# Fitting a nanobody to the helices of FAM136A

Near the N terminus of the target, protein FAM136A, a glutamine reaches out from a helix and hydrogen-bonds to the backbone of a nanobody's CDR3 loop. The helical surface around it mixes nonpolar side chains with polar and acidic ones.

Target sequence: MAELQQLRVQEAVDSMVKSLERENIRKMQGLMFRCSANCCEDSQASMQQVHQCIERCHAPLAQAQALVTTELEKFQDRLARCTMHCNDKAKDSIDAGSKELQVKRQLESCVTKCVDDHMHLIPTMTKKMKESLLSIGK

Starting nanobody: EVQLVESGGGLVQPGGSLTLSCAASGFTFRLFNMAWYRQAPGKKRELVAAITMGGRTTYMDSVKGRFTISRDNAKNSVYLQMNSLRAEDTAVYYCARSLLIYLDPASWGQGTLVTVSS

Modelled complex:
């Protein structure tokens, strides 16, 4: 069933996101708070200068969150196009008179291949994102 | 654990309006697509509307122009504004988390009943 393939990819994405949050994003959030606290320690700074300092401290985390969002959108778009093609082929087969059970099996095989191929990309995508996250602020 | 809790269903007259809400927890909401499905008695669940993490929306043909899906990432919530309701909109409406909009979701809530009758 296509539901099983959806569960597989959702669980893999959940795991990857939780890994990025615990290993990278949370550390960056901690750095952001420490950076912001340091902004408040300059007794010679005006409150406007303190606020600008704090704003700069938040930029790396905002960049990191945008990077993760963009990469996940790309991944989802690629996988969606793959599975949409599978659905289009199944509809064409039904319109051409193929048996419903045969078409269902072909659809499930096609979707399974889409998910398998994209699941293989997750470790590389995760590594690339972690490297990009480490470079933020340079 | 993933939790999706729908609310806002009820009895409404044809031509009326309702707003459905779904509160989500147990996952990083802003990074997943969300959708509303419905199931009328004796029928299969069908996709009503979907919204991507980036805010792009998709609607089934019969609800285009009448229904609007939206999300609020700060509140971990997704909404379905239903206007110009018709008797055929009567169903249990389910909120769902999805990555592949064209496939049945593996996660959804208990549903909220919408009844449209004169």
């Amino acid at each position: 069933m296509a539901e099983l393939q959806q569960l597989r990819v959702q669980e893999a994405v959940d795991s990857m996101v939780k890994s990025l949050e615990r290993e990278n994003i949370r550390k960056m959030q901690g750095l952001m708070f420490r950076c912001s606290a340091n902004c408040c320690e300059d007794s010679q700074a005006s409150m406007q200068q303190v606020h600008q300092c704090i704003e700069r401290c938040h930029a790396p985390l905002a960049q990191a969150q945008a990077l993760v969002t963009t990469e996940l959108e790309k991944f989802q778009d690629r996988l969606a196009r793959c599975t949409m093609h599978c659905n289009d082929k199944a509809k064409d087969s039904i319109d051409a008179g193929s048996k419903e059970l045969q078409v269902k099996r072909q659809l499930e095989s096609c979707v399974t291949k889409c998910v398998d191929d994209h699941m293989h990309l997750i470790p590389t995508m995760t590594k690339k994102m972690k490297e990009s996250l480490l470079s933020i602020g340079k | 654990e993933v939790q999706l809790v729908e609310s806002g269903g009820g009895l409404v007259q044809p031509g009326g309006s309702l707003t459905l809400s779904c509160a989500a927890s147990g996952f990083t909401f802003r990074l997943f697509n969300m959708a509303w499905y419905r199931q009328a008695p004796g029928k299969k669940r069908e996709l009503v509307a979907a919204i991507t993490m980036g805010g792009r929306t998709t609607y089934m043909d019969s609800v285009k122009g009448r229904f609007t899906i939206s999300r609020d990432n700060a509140k971990n919530s997704v909404y379905l504004q239903m206007n110009s309701l018709r008797a055929e909109d009567t169903a249990v409406y389910y909120c769902a988390r999805s990555l592949l909009i064209y496939l049945d979701p593996a996660s959804w809530g208990q549903g909220t009943l919408v009844t449209v009758s004169s």

Every structure here is a prediction, and every outcome is computed from those structures rather than measured. Numbering runs sequentially along each chain, without an antibody scheme. Each round makes substitutions in the nanobody and is compared with the parent, the best design so far.

## CDR1 and the far end of CDR3

Round 1 makes T28N+R30L in CDR1. The binder's Thr28 touches target Val17 and hydrogen-bonds to Glu21, while its Arg30 lies against target Gln65 and hydrogen-bonds to Thr69. The pair is predicted to be harmful. No reliable pose emerges, so the cost cannot be traced to a contact or to either substitution.

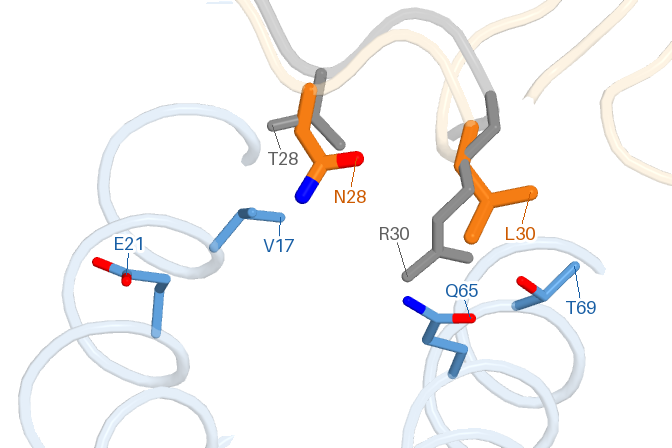
T28N+R30L near target Val17, Glu21, Gln65 and Thr69, with old side chains gray, new ones orange and target residues blue. These views use one predicted model apiece and draw its polar contacts as dashes; the discussion ignores those that don't recur across predictions.

Round 2 tries D104E in CDR3, where Asp104 rests against the similarly charged target Glu3 and bonds through its backbone to Gln6. The change is predicted to be harmless but brings no gain, and the parent stays. Glu104 lacks the Gln6 bond and still sits beside Glu3, so any repulsion probably persists.

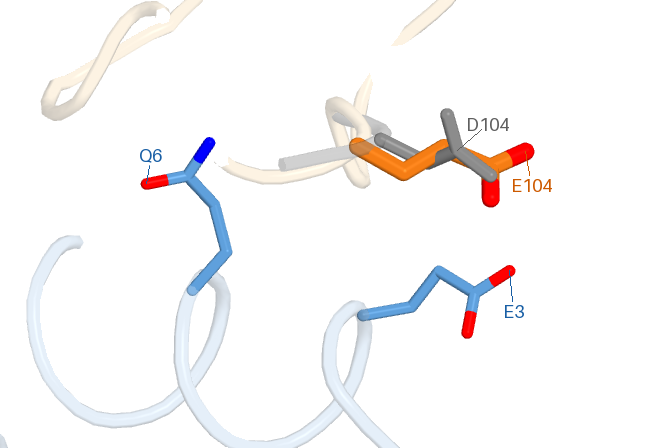
D104E beside target Glu3 and Gln6.

Round 3 combines N33L+L103M. Asn33 in CDR1 hydrogen-bonds to target Gln76; Leu103 in CDR3 touches target Ala2 and makes a backbone hydrogen bond to Gln6. The result is computed to be unfavorable, and the complex cannot be placed confidently. Leucine cannot reproduce asparagine's side-chain bond, although the methionine could also be responsible.

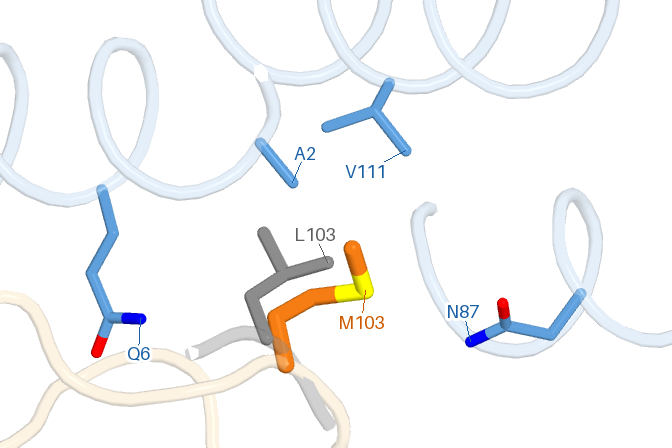
L103M with target Ala2, Gln6, Asn87 and Val111.

In round 4, T28S removes a methyl group from the threonine that meets target Val17 and Glu21. It is computed to be neutral and is not carried forward. Serine gives up Val17 but keeps the Glu21 hydrogen bond, suggesting that the methyl is dispensable.

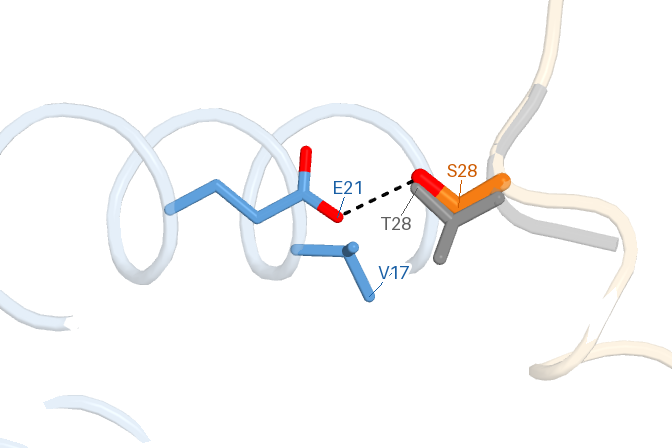
T28S next to target Val17 and Glu21.

Round 5, T28L+F32R, changes the same threonine along with CDR1's Phe32, which lies on target Val13 and Asp14. This is predicted to be harmful and yields no dependable pose. Losing the hydroxyl, the aromatic ring or both may be the cause.

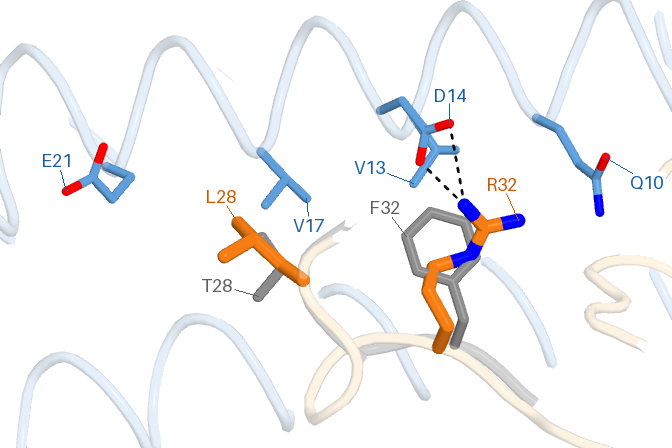
T28L+F32R among target Gln10, Val13, Asp14, Val17 and Glu21.

Round 6 makes T28K alone, again facing target Val17 and Glu21. It is computed to be unfavorable, with an uncertain pose. Although lysine could in principle pair with Glu21, the position seems to prefer a short side chain bearing a hydroxyl.

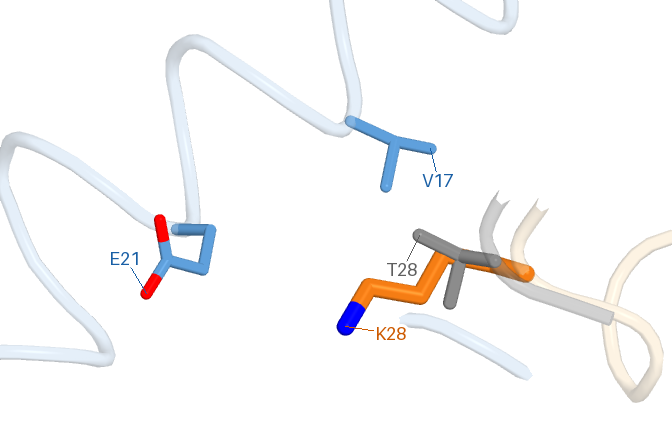
T28K facing target Val17 and Glu21.

## CDR3 against the target helices

Round 7 introduces D104P, replacing the aspartate that contacts target Glu3 and Gln6. The substitution is predicted to be helpful, and this variant becomes the parent. Pro104 nestles against target Ala2 and Glu3 without the Gln6 bond, while the binder's Leu103 gains packing on Gln6. Proline removes a like-charge pairing and restricts the backbone, and both effects may contribute.

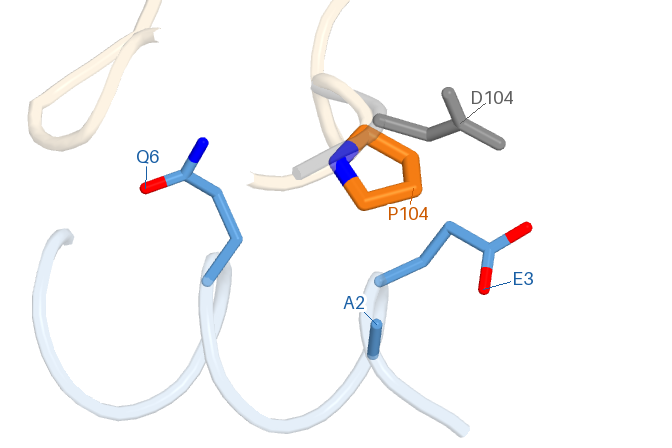
D104P with target Ala2, Glu3 and Gln6.

Round 8 tests L100R. In this parent, Leu100 touches target Leu79 and Ala80, and its backbone bonds to Gln6. The change is computed to be strongly favorable and is kept. Arg100 forms a salt bridge with target Asp77 and a backbone hydrogen bond to Gln76. Elsewhere, the binder's Arg97 gains hydrogen bonds to target Gln10, while its Phe32 leaves Val13 and Asp14. The new charge pair is a plausible cause, perhaps aided by this wider resettling.

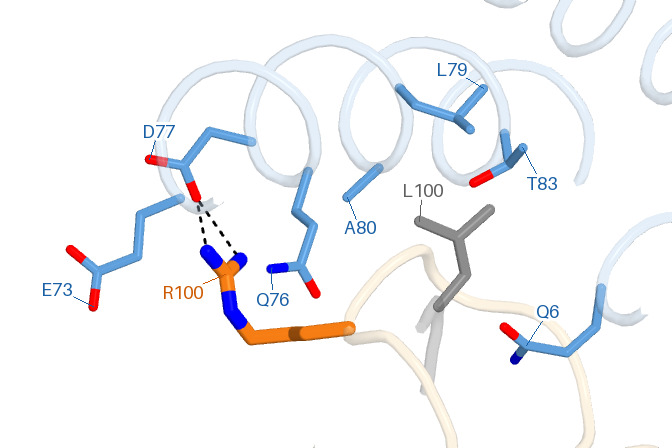
L100R amid target Gln6, Gln76, Asp77, Leu79 and Ala80.

Round 9 makes L103N. Leu103 now lies against target Gln5, Gln6, Thr83 and Val111, retaining its backbone bond to Gln6. Asparagine is predicted to be very harmful, and no trustworthy pose remains. A shorter, polar amide probably cannot replace leucine in this partly nonpolar spot.

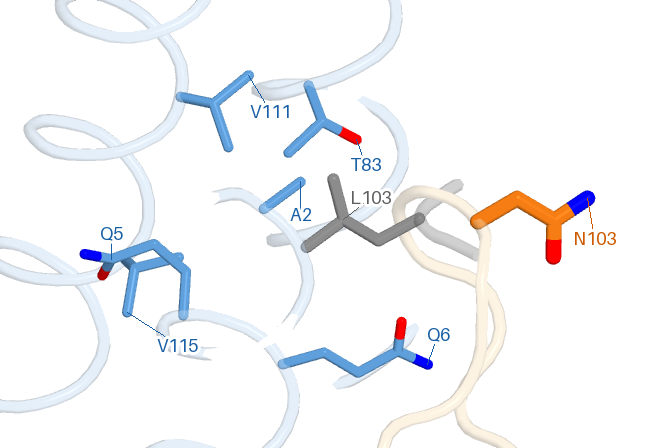
L103N surrounded by target Gln5, Gln6, Thr83 and Val111.

With P104Q, round 10 replaces the proline resting on target Ala2 and Glu3. The outcome is computed to be strongly unfavorable, and the binder's placement is unresolved. Glutamine is also uncharged, so proline's advantage likely involves its ring as well as the absence of an acid.

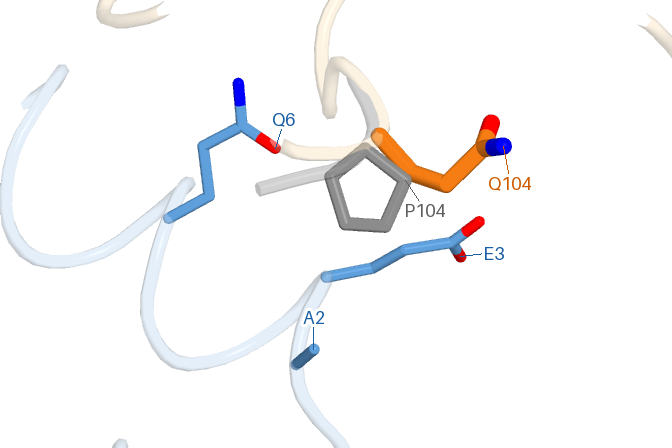
P104Q near target Ala2, Glu3 and Gln6.

Round 11 tries L99F. Leu99 sits among target Val9, Gln10, Val13 and Gln76, with a backbone bond to Gln6. This is predicted to be very harmful. Phe99 keeps Val9, Val13 and Gln76 and reaches target Phe75, but loses Gln10 and the Gln6 bond. The binder's Ile101 and Tyr102 also lose contacts, so the larger ring may push the loop out of place.

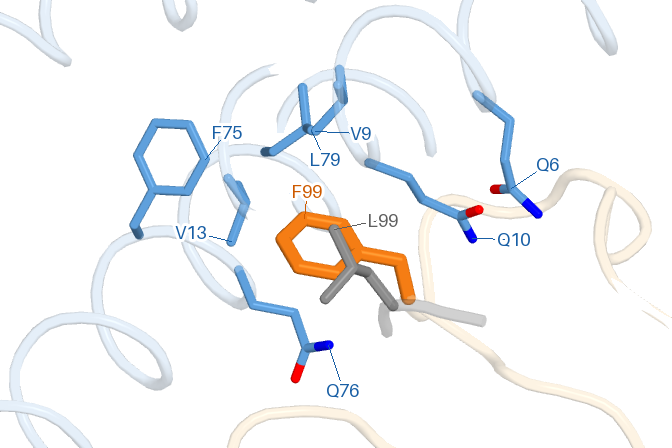
L99F among target Gln6, Val9, Gln10, Val13, Phe75 and Gln76.

Round 12 makes I101P. Ile101 contacts target Gln6, Val9, Gln76 and Leu79, and its backbone hydrogen-bonds to Thr83. Proline here is computed to be strongly unfavorable and gives no reliable pose. It lacks both isoleucine's branched side chain and a backbone NH, and either loss could matter.

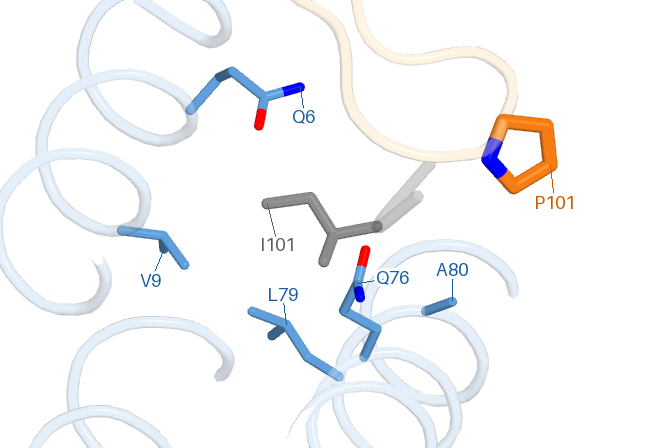
I101P laid onto the parent's pose, with target Gln6, Val9, Gln76, Leu79 and Ala80.

## CDR1 and the edges of the site

Round 13 pairs T28S+L31Y. Thr28 still meets target Val17 and Glu21, and Leu31 touches target Val17 and Leu72. The combination is predicted to be helpful and becomes the parent. Ser28 keeps the Glu21 bond and adds a backbone bond to target Asp14, while Tyr31 spans target Val17, Glu21, Val68 and Leu72. Since T28S alone is neutral in an earlier parent, the broader tyrosine is the likelier contributor.

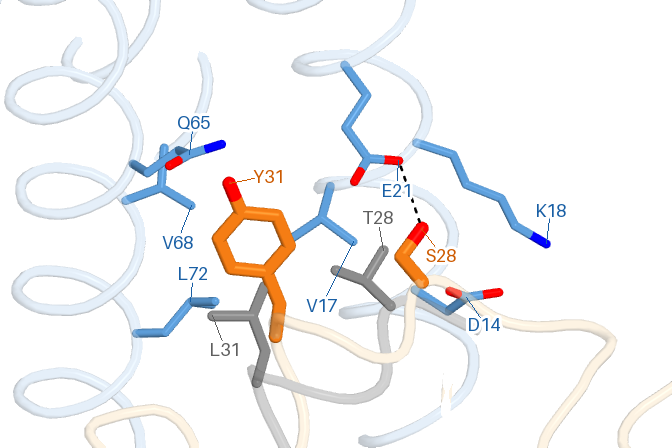
T28S+L31Y with target Asp14, Val17, Glu21, Val68 and Leu72.

Round 14 tests R30Y, where Arg30 now touches only target Gln65. It is computed to be unfavorable. Tyr30 keeps that contact, so local packing does not explain the result. Farther away, the binder's Asn33 loses its bond to target Gln76, and its Arg56 loses a salt bridge to Glu73.

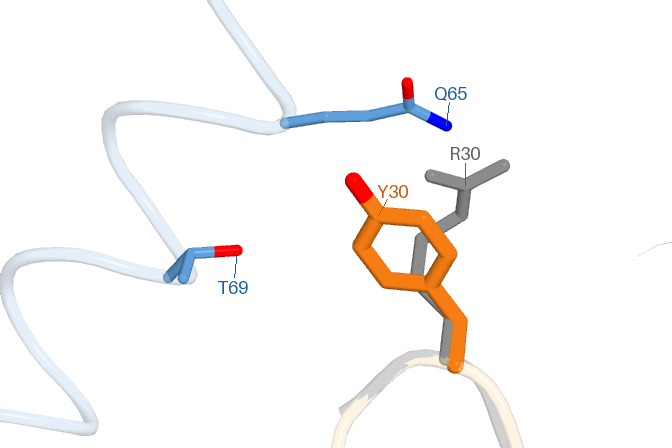
R30Y beside target Gln65 and Thr69.

In round 15, Y31L restores leucine in place of the tyrosine covering target Val17, Glu21, Val68 and Leu72. This is predicted to be very harmful. Leucine retains the nonpolar partners but misses Glu21, and the binder's Ser28, Asn33 and Arg56 each lose a polar contact. Because Ser28 stays, this comparison isolates tyrosine's value, which may lie in steadying its neighbors as well as in covering more surface.

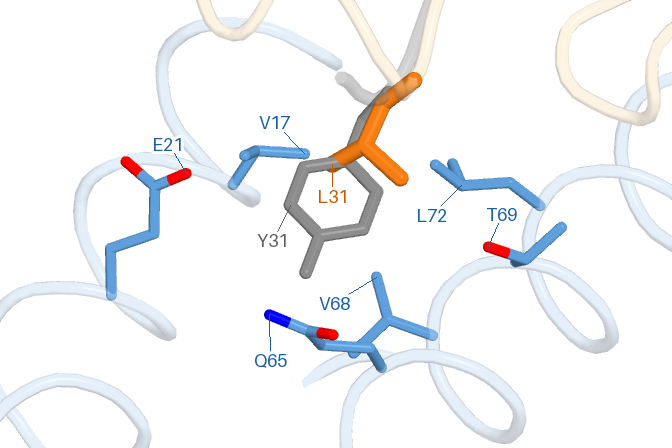
Y31L against target Val17, Glu21, Val68 and Leu72.

Round 16 makes R56K+P104R. Arg56 in CDR2 forms a salt bridge with target Glu73, and Pro104 rests on target Ala2 and Glu3. Together the substitutions are computed to be unfavorable. Lys56 finds no lasting partner, and Arg104 makes a backbone bond to target Gln6 without pairing with Glu3. The lost bridge or the lost proline could each account for the decline.

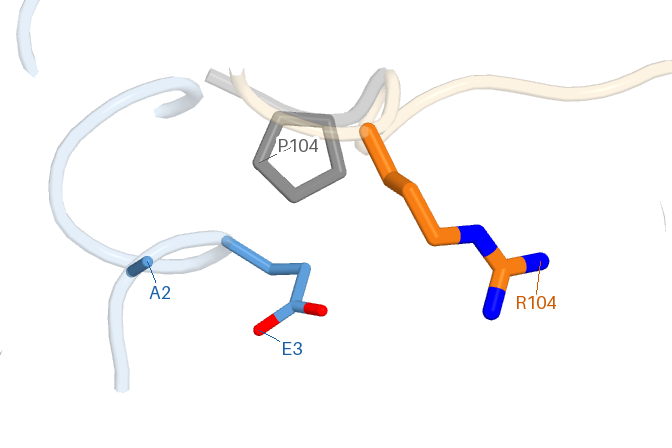
P104R next to target Ala2 and Glu3.

## The interface as a whole

The best design is the round 13 variant, carrying T28S+L31Y+L100R+D104P. Its predicted binding is far better than that of the start, and its interface is modelled with confidence.

Final nanobody: EVQLVESGGGLVQPGGSLTLSCAASGFSFRYFNMAWYRQAPGKKRELVAAITMGGRTTYMDSVKGRFTISRDNAKNSVYLQMNSLRAEDTAVYYCARSLRIYLPPASWGQGTLVTVSS

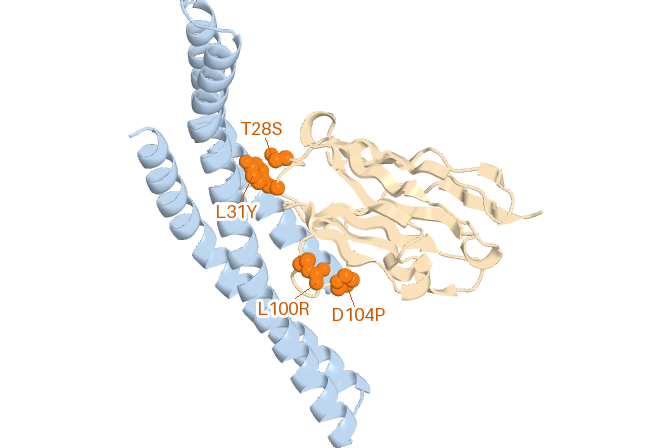
The final complex, with the target pale blue, the binder pale orange and the side chains of T28S+L31Y+L100R+D104P as orange spheres.

The predictions favor a binder whose CDR3 lays aliphatic side chains at positions 99, 101 and 103 against the helices while its backbone bonds to target Gln6. Within that loop, they prefer arginine at 100, near target Gln76 and Asp77, although its salt bridge is absent from the final model. They also prefer proline at 104, against target Ala2 and Glu3.

In CDR1, they favor a small hydroxyl side chain at 28 for target Glu21, arginine at 30, and tyrosine at 31 over target Val17, Val68 and Leu72. Keeping the binder's Phe32, Asn33 and Arg56 looks prudent, though each is changed only alongside another residue. The predictions disfavor lysine at 28, aromatic rings at 30 and 99, proline at 101, a short polar residue at 103, and charged or polar replacements for the proline at 104.